The target is L-dopachrome isomerase from Clostridia, and the sequence shown may be one domain of it: MPYINLKTTKKVSDEKCEAIKTAFGKAIETFPGKTEAWLMVGIDDGARLWFKGDASSDSAIVDVELLGTTTNEYAEKMTAVVCDILNRELEISPDRIYVKYREYDKWGWNGQNF
The binder is a nanobody, numbered sequentially along the chain, and its starting sequence is: QVQLVETGGGLVQAGGSLRLSCVASGGNYEINYMGWFRQAPGKERDFVAGINLKFGILYYQDSVKGRFTISRDNAKNTVYLQMNSLKPEDTAVYYCKATGTSKDDPGIFLEVWGRGTLVTVSS

Folding the sequences together gives this model.
């Protein structure tokens, strides 16, 4: 049960939102047992973000949230994939992209927990 | 500074094959990603295929998956695009892109484009 949220200074067209949603759907498979079937994707575009005190260039922060545990190896691969996606689709420089990971031991759906 | 040179473009009949090469040279940089984009007349530049060189992860646009194969030769700093089952809609100028970081100053991001190579697919 994964969640990926993109927050970015870039204004993202509907076409690019669809492309990113699809790309994140493939990217979540970096984590064993995770598929798009349970994935939620959020996109917060046009956000007011300063990185290193600067907003003159576009930036992004991505939250990757998982039910269960993962390893540094899988997270590092996911960071590379997310940066590649955002650079090709939104032309955001990877050096202005944060990717954060959080593991959860409780996750609800349909009125109950997994 | 890093320079990219594409080769292998040309005229081919539908159903045919071409192999594009992109050679990266120059600069003291660690190249982390190389990819192919294409631009047909009057259209925006579109992603085709890419490779994350650090982890060996391959990316394909859905319309080329199964027909195109991206590969690399690390000894030559070269990325290839094998294009099979070519269609007239594959006609475009193909551009190579590379991204990476400076080995001298790891805080410096690199992004470089090649000049492009023309692929024409006749019906």
């Amino acid at each position: 049960m994964p969640y990926i949220n993109l927050k970015t200074t870039k204004k993202v067209s509907d076409e690019k939102c669809e492309a990113i949603k699809t790309a994140f759907g493939k990217a979540i498979e970096t984590f064993p047992g995770k598929t798009e079937a349970w994935l939620m994707v959020g996109i917060d575009d046009g956000a007011r973000l300063w990185f290193k005190g600067d907003a003159s260039s576009d930036s992004a922060i991505v939250d990757v949230e998982l039910l269960g545990t993962t390893t540094n190896e899988y997270a590092e691969k996911m960071t590379a994939v997310v940066c590649d996606i955002l650079n090709r689709e939104l032309e955001i420089s990877p050096d202005r992209i944060y990717v954060k990971y959080r593991e959860y031991d409780k996750w609800g759906w349909n009125g109950q927990n997994f | 500074q890093v320079q990219l040179v594409e080769t292998g473009g040309g005229l081919v009949q539908a159903g045919g094959s071409l192999r594009l090469s992109c050679v990266a040279s120059g600069g003291n940089y660690e190249i982390n990603y190389m990819g192919w984009f294409r631009q047909a007349p009057g259209k925006e530049r579109d992603f085709v295929a890419g490779i994350n060189l650090k982890f060996g992860i391959l990316y394909y646009q859905d319309s080329v998956k199964g027909r195109f194969t991206i590969s690399r030769d690390n000894a030559k700093n070269t990325v290839y695009l094998q294009m099979n089952s070519l269609k007239p809609e594959d006609t475009a100028v193909y551009y190579c892109k590379a991204t990476g970081t400076s080995k001298d100053d790891p805080g410096i991001f690199l992004e470089v484009w090649g000049r492009g190579t023309l692929v024409t697919v006749s019906s």
The labels below rest on interface scores from predicted structures, so the structures and outcomes alike are computed, not measured.

Take the starting design as the current lead. What happens with K54M/Y59Q/T99I, two changes in CDR2 and one in CDR3?

Result: the mutant is computed to be strongly unfavorable, and the lead stays as it is. In the lead, the binder's Lys54 forms a salt bridge with the target's Glu76, Tyr59 hydrogen-bonds to and packs against Asp84, and Thr99 lightly touches Asn87. With the changes, the model finds no placement it can trust. One likely factor is that methionine has no charge to offer Glu76, but the three changes can't be separated.

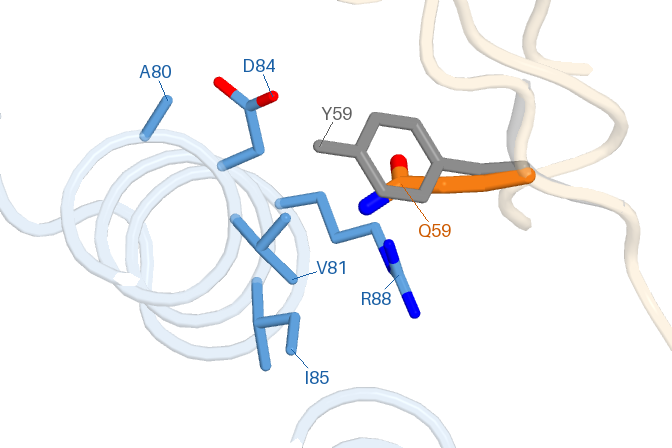
The Y59Q change laid onto the earlier pose, with the old side chain in gray, the new one in orange and the target's Ala80, Val81, Asp84, Ile85 and Arg88 in blue. The close-ups each come from a single predicted structure, whose polar contacts are dashed; only those that persist from model to model count as bonds in the text.

Now consider all three CDRs at once: Y33R in CDR1, N52R in CDR2 and F109Q in CDR3. Does a pair of arginines help this binder?

Result: computed binding goes down by a large margin. The lead's Tyr33 packs on the target's Asp84, Asn52 hydrogen-bonds to that same residue, and Phe109 packs on Ser93, Pro94 and Asp95. None of these contacts can be read with confidence in the mutant. Arginine's positive charge might seem a good match for Asp84, yet two such long side chains may crowd the spot. The lead is unchanged.

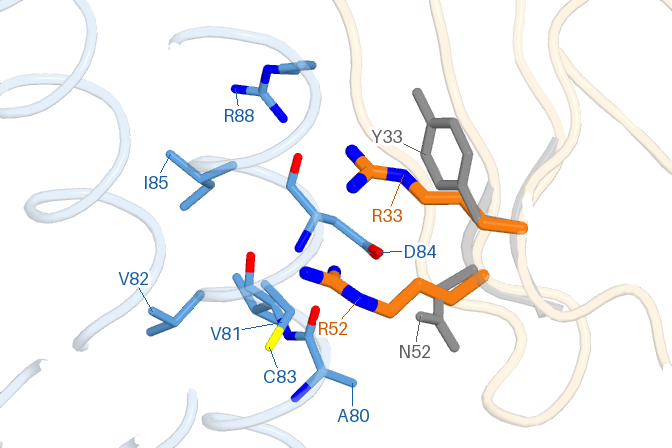
The N52R and Y33R changes laid onto the earlier pose, near target residues Ala80 through Ile85 and Arg88.

What if the same three positions all become leucine, as Y33L/N52L/F109L?

Result: this is a much poorer predicted binder, so the lead stands. The tyrosine and asparagine that meet the target's Asp84 are replaced by purely greasy side chains, and the predicted pose is again unreliable. A plausible reason is that leucine cannot hydrogen-bond through its side chain, which suits a charged aspartate badly. How much the change at 109 contributes is unknown.

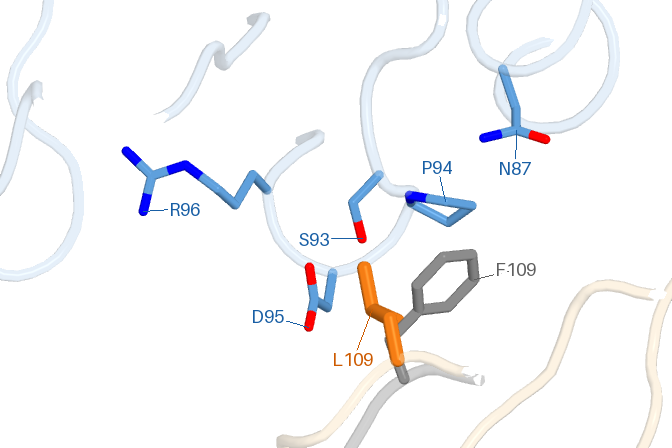
The F109L change laid onto the earlier pose, near target residues Asn87, Ser93, Pro94, Asp95 and Arg96.

Stay in CDR3. What do G107F/F109T do, adding an aromatic ring at one position and removing one two residues later?

Result: the predicted effect is strongly negative, and neither change is kept. Gly107 has no steady contact with the target in the lead, while Phe109 packs on Ser93, Pro94 and Asp95. The mutant gives no dependable pose to compare. Putting a large ring where glycine had no side chain may disturb the loop, though this pair alone cannot show which change matters.

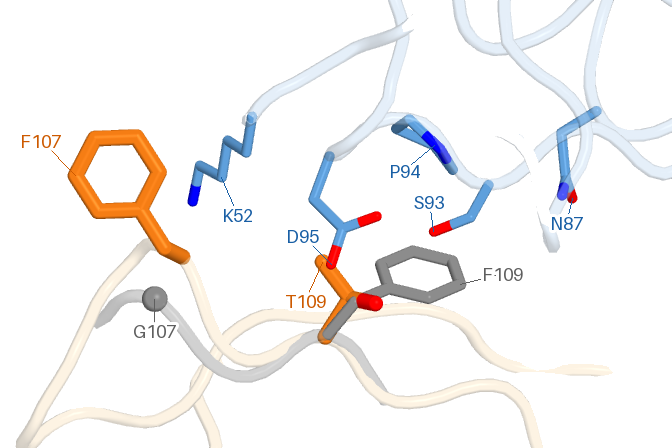
The F109T and G107F changes laid onto the earlier pose, near target residues Lys52, Asn87, Ser93, Pro94 and Asp95.

Here is a single change, G100L, also in CDR3. Can leucine stand in for glycine there?

Result: computed binding goes down sharply, and the lead keeps its glycine. Gly100 makes no steady contact with the target, so no lost contact explains the drop. The model simply stops giving a pose worth trusting. Perhaps the loop needs glycine's small size and flexibility, but that is only an inference.

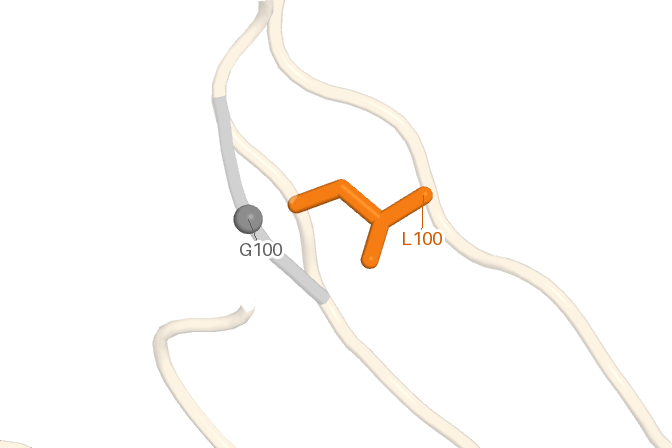
The G100L change laid onto the earlier pose, where no target residue is close enough to be drawn.

Back to CDR2, with F55N/Y59D. How does the binder fare with two smaller, more polar side chains?

Result: the mutant is computed to be highly unfavorable, and the lead holds. Its Phe55 packs on the target's Glu76, Lys77 and Ala80, and its Tyr59 both packs on and hydrogen-bonds to Asp84. No confident arrangement replaces these contacts. An aspartate at 59 would put a negative charge close to the target's own negative Asp84, so repulsion is a reasonable suspect, with the loss at 55 as another.

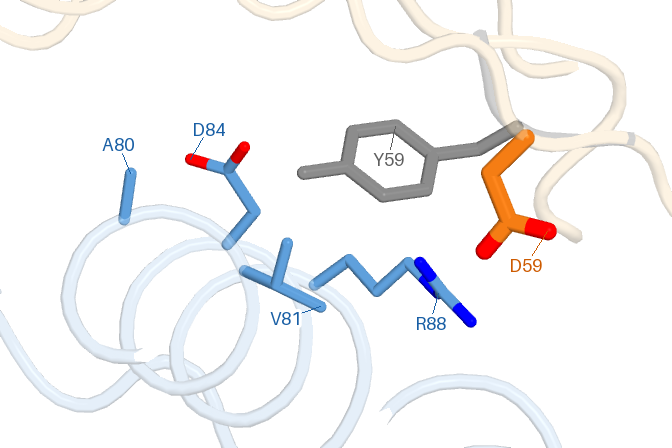
The Y59D change laid onto the earlier pose, near target residues Ala80, Val81, Asp84 and Arg88.

And Y33D/F55W/F109E, which brings in two acids and a larger aromatic ring?

Result: this one is a far poorer predicted binder, and nothing is carried forward. The lead's Tyr33 sits on the target's Asp84 and its Phe109 lies against a patch that includes Asp95, so each new acid would face an acid. Charge repulsion may well be what unsettles the pose. Tryptophan at 55 keeps the aromatic character, but its own effect is hidden by the other two changes.

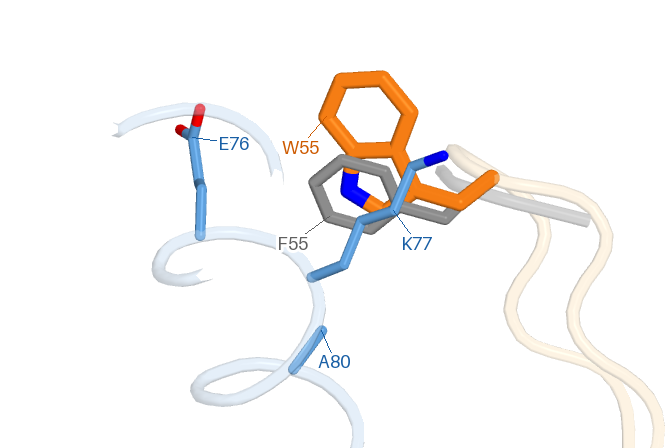
The F55W change laid onto the earlier pose, near target residues Glu76, Lys77 and Ala80.

What does L110A do, trimming one CDR3 side chain down to a methyl group?

Result: the predicted effect is close to neutral, and the lead keeps Leu110. Neither the leucine nor the alanine makes a steady contact with the target, which fits a change that hardly registers.

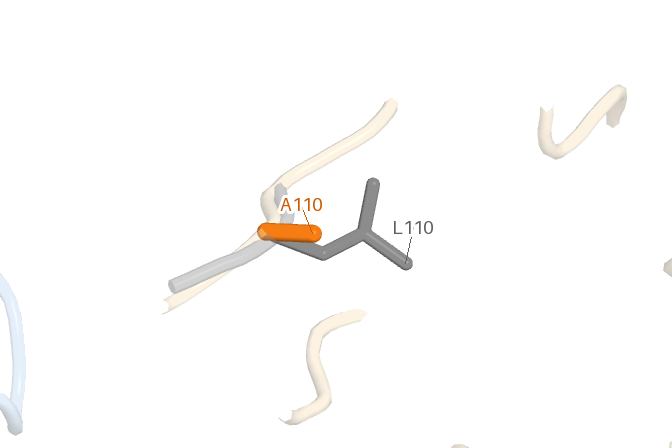
The L110A change in CDR3, where no target residue is close enough to be drawn.

Next come three CDR3 changes together, T99H/S102R/F109V. Do they improve the loop?

Result: computed binding falls a long way, and the lead remains. Thr99 only grazes the target's Asn87, Ser102 has no steady contact, and Phe109 packs on Ser93, Pro94 and Asp95. The mutant's pose is too uncertain to say what replaces them. The contacts don't single out a cause.

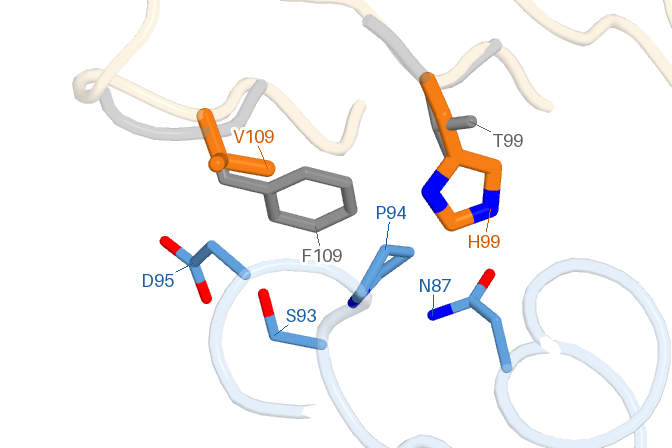
The F109V and T99H changes laid onto the earlier pose, near target residues Asn87, Ser93, Pro94 and Asp95.

How about F55W/I57R in CDR2 with F109L in CDR3?

Result: the mutant is computed to be very unfavorable, so the lead is untouched. Phe55 packs on the target's Glu76, Lys77 and Ala80, while Ile57 lightly touches Lys77 and Val81. The new pose cannot be relied on. Arginine at 57 would bring a positive charge near the positive Lys77, a possible source of trouble, but the other two changes could matter as much.

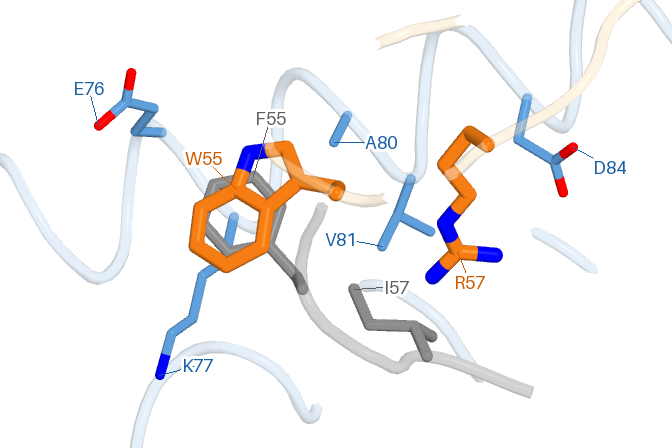
The F55W and I57R changes near target residues Glu76, Lys77, Ala80, Val81 and Asp84.

Now try K103R/F109T/E111Q, all in CDR3. What do these three do together?

Result: this is a better predicted binder, and all three changes are carried forward in a new lead. Residue 103 has no steady target contact before or after. Thr109 still packs on the target's Pro94 and Asp95, though no longer on Ser93. Gln111 keeps the hydrogen bond to Asn87 that Glu111 had, and also packs on Ser93. Glutamine stays polar without the negative charge, which may suit these neutral neighbors, but the gain belongs to the trio.

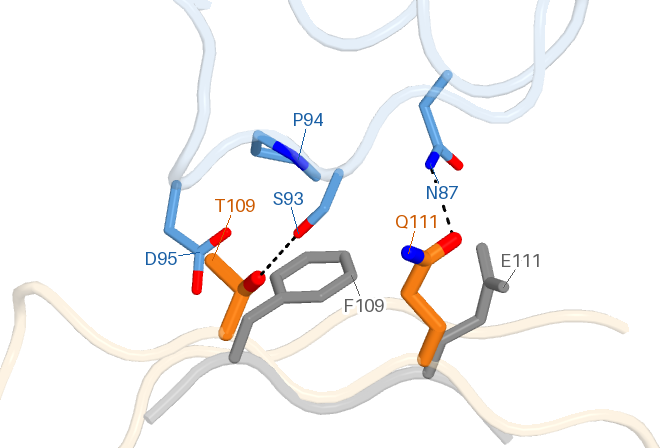
The F109T and E111Q changes near target residues Asn87, Ser93, Pro94 and Asp95.

With that lead in hand, what does K97S alone do in CDR3?

Result: the predicted effect is strongly negative, and Lys97 stays. The lysine hydrogen-bonds to the target's Asn87, whereas the serine has no steady contact. Elsewhere, the binder's Lys54 gains a salt bridge with Glu76 and its Thr99 packs on Pro94, yet these don't make up for the change. Serine is probably too short to do lysine's job.

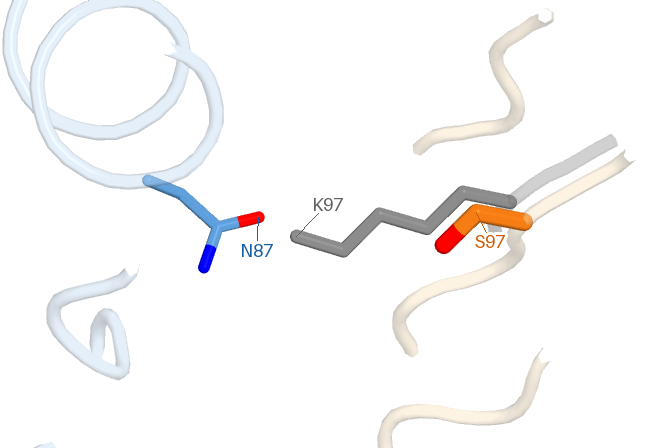
The K97S change near target residue Asn87.

What about Y33F/G107F, which takes a hydroxyl from CDR1 and adds a ring to CDR3?

Result: computed binding goes down heavily, and the lead is kept. Its Tyr33 packs on the target's Asp84, and Gly107 just brushes Asp95. The model gives no firm pose for the mutant. Losing a polar hydroxyl near a charged aspartate may hurt, as may the added bulk at 107, and this pair doesn't tell them apart.

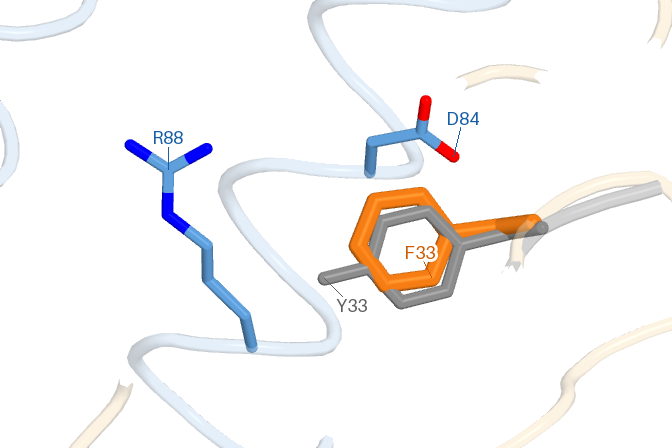
The Y33F change laid onto the earlier pose, near target residues Asp84 and Arg88.

Does S102P, a single change in CDR3, matter to the binder?

Result: the mutant is computed to be favorable, and Pro102 joins the lead. Neither serine nor proline makes a steady contact with the target, so the contacts don't explain the gain. Proline is more rigid than serine, and a steadier loop is one possible reason.

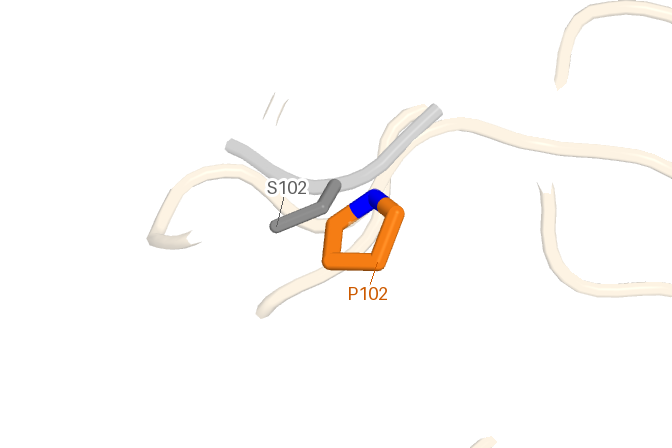
The S102P change in CDR3, where no target residue is close enough to be drawn.

Then F55L/Y59F/G107M: can the binder take these three swaps for other hydrophobic side chains?

Result: it becomes a much poorer predicted binder, and the lead is unchanged. Phe55 packs on the target's Glu76, Lys77 and Ala80, Tyr59 hydrogen-bonds to Asp84 and packs on Asp84 and Arg88, and Gly107 barely meets Asp95. The mutant's pose is not dependable. Phenylalanine at 59 cannot make tyrosine's side-chain hydrogen bond, which probably counts against it, though the changes came together.

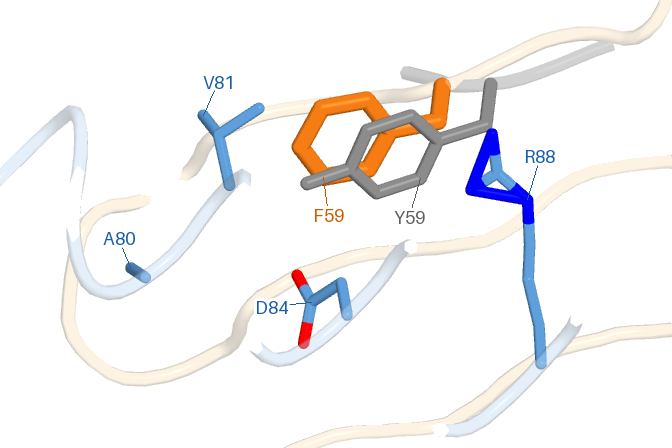
The Y59F change near target residues Ala80, Val81, Asp84 and Arg88.

What comes of I57V/I108S, one change in CDR2 and one in CDR3?

Result: computed binding goes up, and both changes enter the lead. Ile57 packs on the target's Lys77, while Val57 packs on Val81 instead, a match of two greasy side chains that may help. Residue 108 touches Asp95 only lightly before and after. The improvement can't be divided between the two.

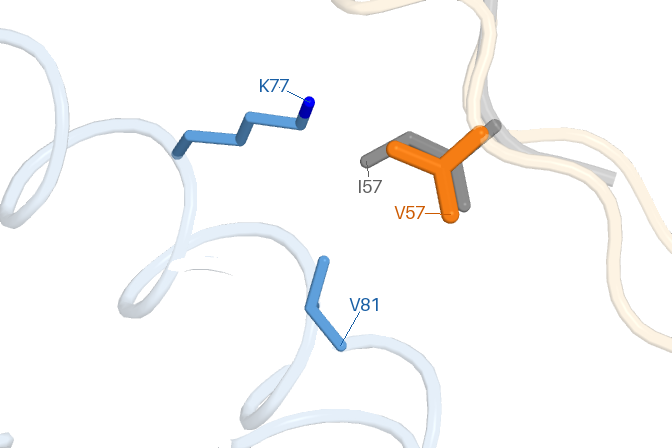
The I57V change near target residues Lys77 and Val81.

Does Y33F/G107F do any better in this newer lead, with T99N added?

Result: no, the mutant is computed to be severely unfavorable, and the lead stays. Tyr33 packs on the target's Asp84, while Thr99 and Gly107 only skim Asn87 and Asp95. No trustworthy pose emerges. The lost hydroxyl at 33 is again a candidate, but so are the other two changes.

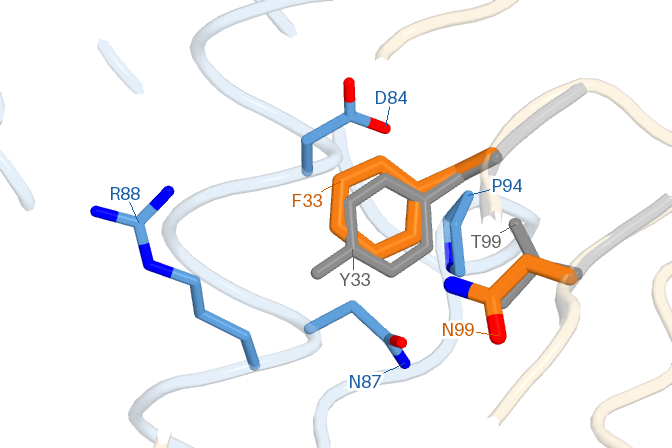
The Y33F and T99N changes laid onto the earlier pose, near target residues Asp84, Asn87, Arg88 and Pro94.

So what does Y33F do entirely by itself?

Result: the predicted effect is strongly negative, so Tyr33 stays. This time the change is isolated. Phenylalanine only grazes the target's Asp84, where tyrosine packs on it, and a new salt bridge from the binder's Lys54 to Glu76 doesn't compensate. Since the two side chains differ only by a hydroxyl, that polar group probably matters beside the aspartate.

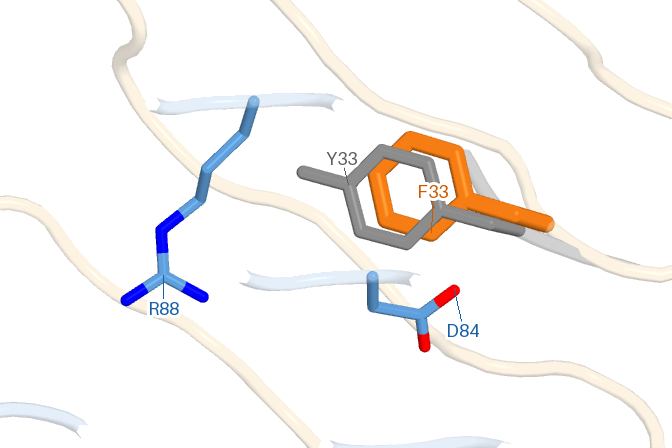
The Y33F change near target residues Asp84 and Arg88.

The best design overall is therefore the last lead, which carries I57V/S102P/K103R/I108S/F109T/E111Q and is predicted to bind far better than the start: QVQLVETGGGLVQAGGSLRLSCVASGGNYEINYMGWFRQAPGKERDFVAGINLKFGVLYYQDSVKGRFTISRDNAKNTVYLQMNSLKPEDTAVYYCKATGTPRDDPGSTLQVWGRGTLVTVSS

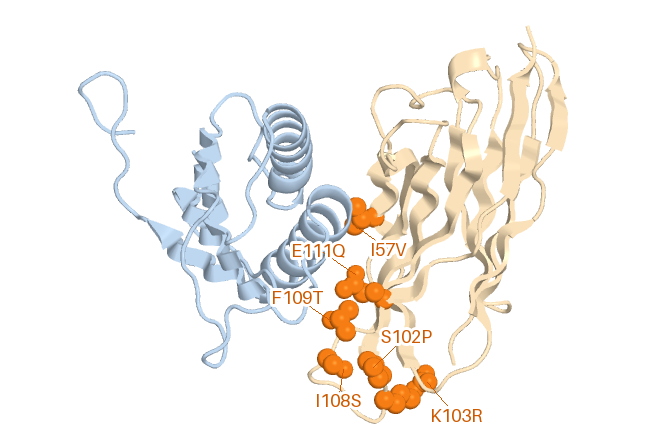
The whole final complex, with the target in pale blue, the binder in pale orange and the side chains that differ from the start as orange spheres.

What does this target want from a binder? The predictions favor a polar, aromatic grip on the target's Asp84. Tyr33 is the clearest case, since even phenylalanine fails there alone. Tyr59 and Asn52 meet the same aspartate, and every replacement tried at either comes out far poorer, though always alongside other changes. An added acid near Asp84 looks risky.

Beside it, Phe55 covers Glu76, Lys77 and Ala80. Asparagine, leucine and tryptophan all appear there only in failing combinations, so keeping phenylalanine is the cautious choice. At 57, a small greasy valine against Val81 is favored over arginine, again with the doubt that comes from combined changes.

In CDR3, Lys97 is worth keeping for its hydrogen bond to Asn87, as the lone serine change shows. Gln111 also hydrogen-bonds to Asn87. Thr109 packs on Pro94 and Asp95 and hydrogen-bonds to Asp95 through both its backbone and its side chain, yet threonine succeeds in one combination and fails in another, so its company matters.

Residues away from the target count too. Proline at 102 is favored and leucine at 100 is not, while 110 tolerates alanine. Large side chains at 107 appear only in failing mutants, so glycine is the safer choice there.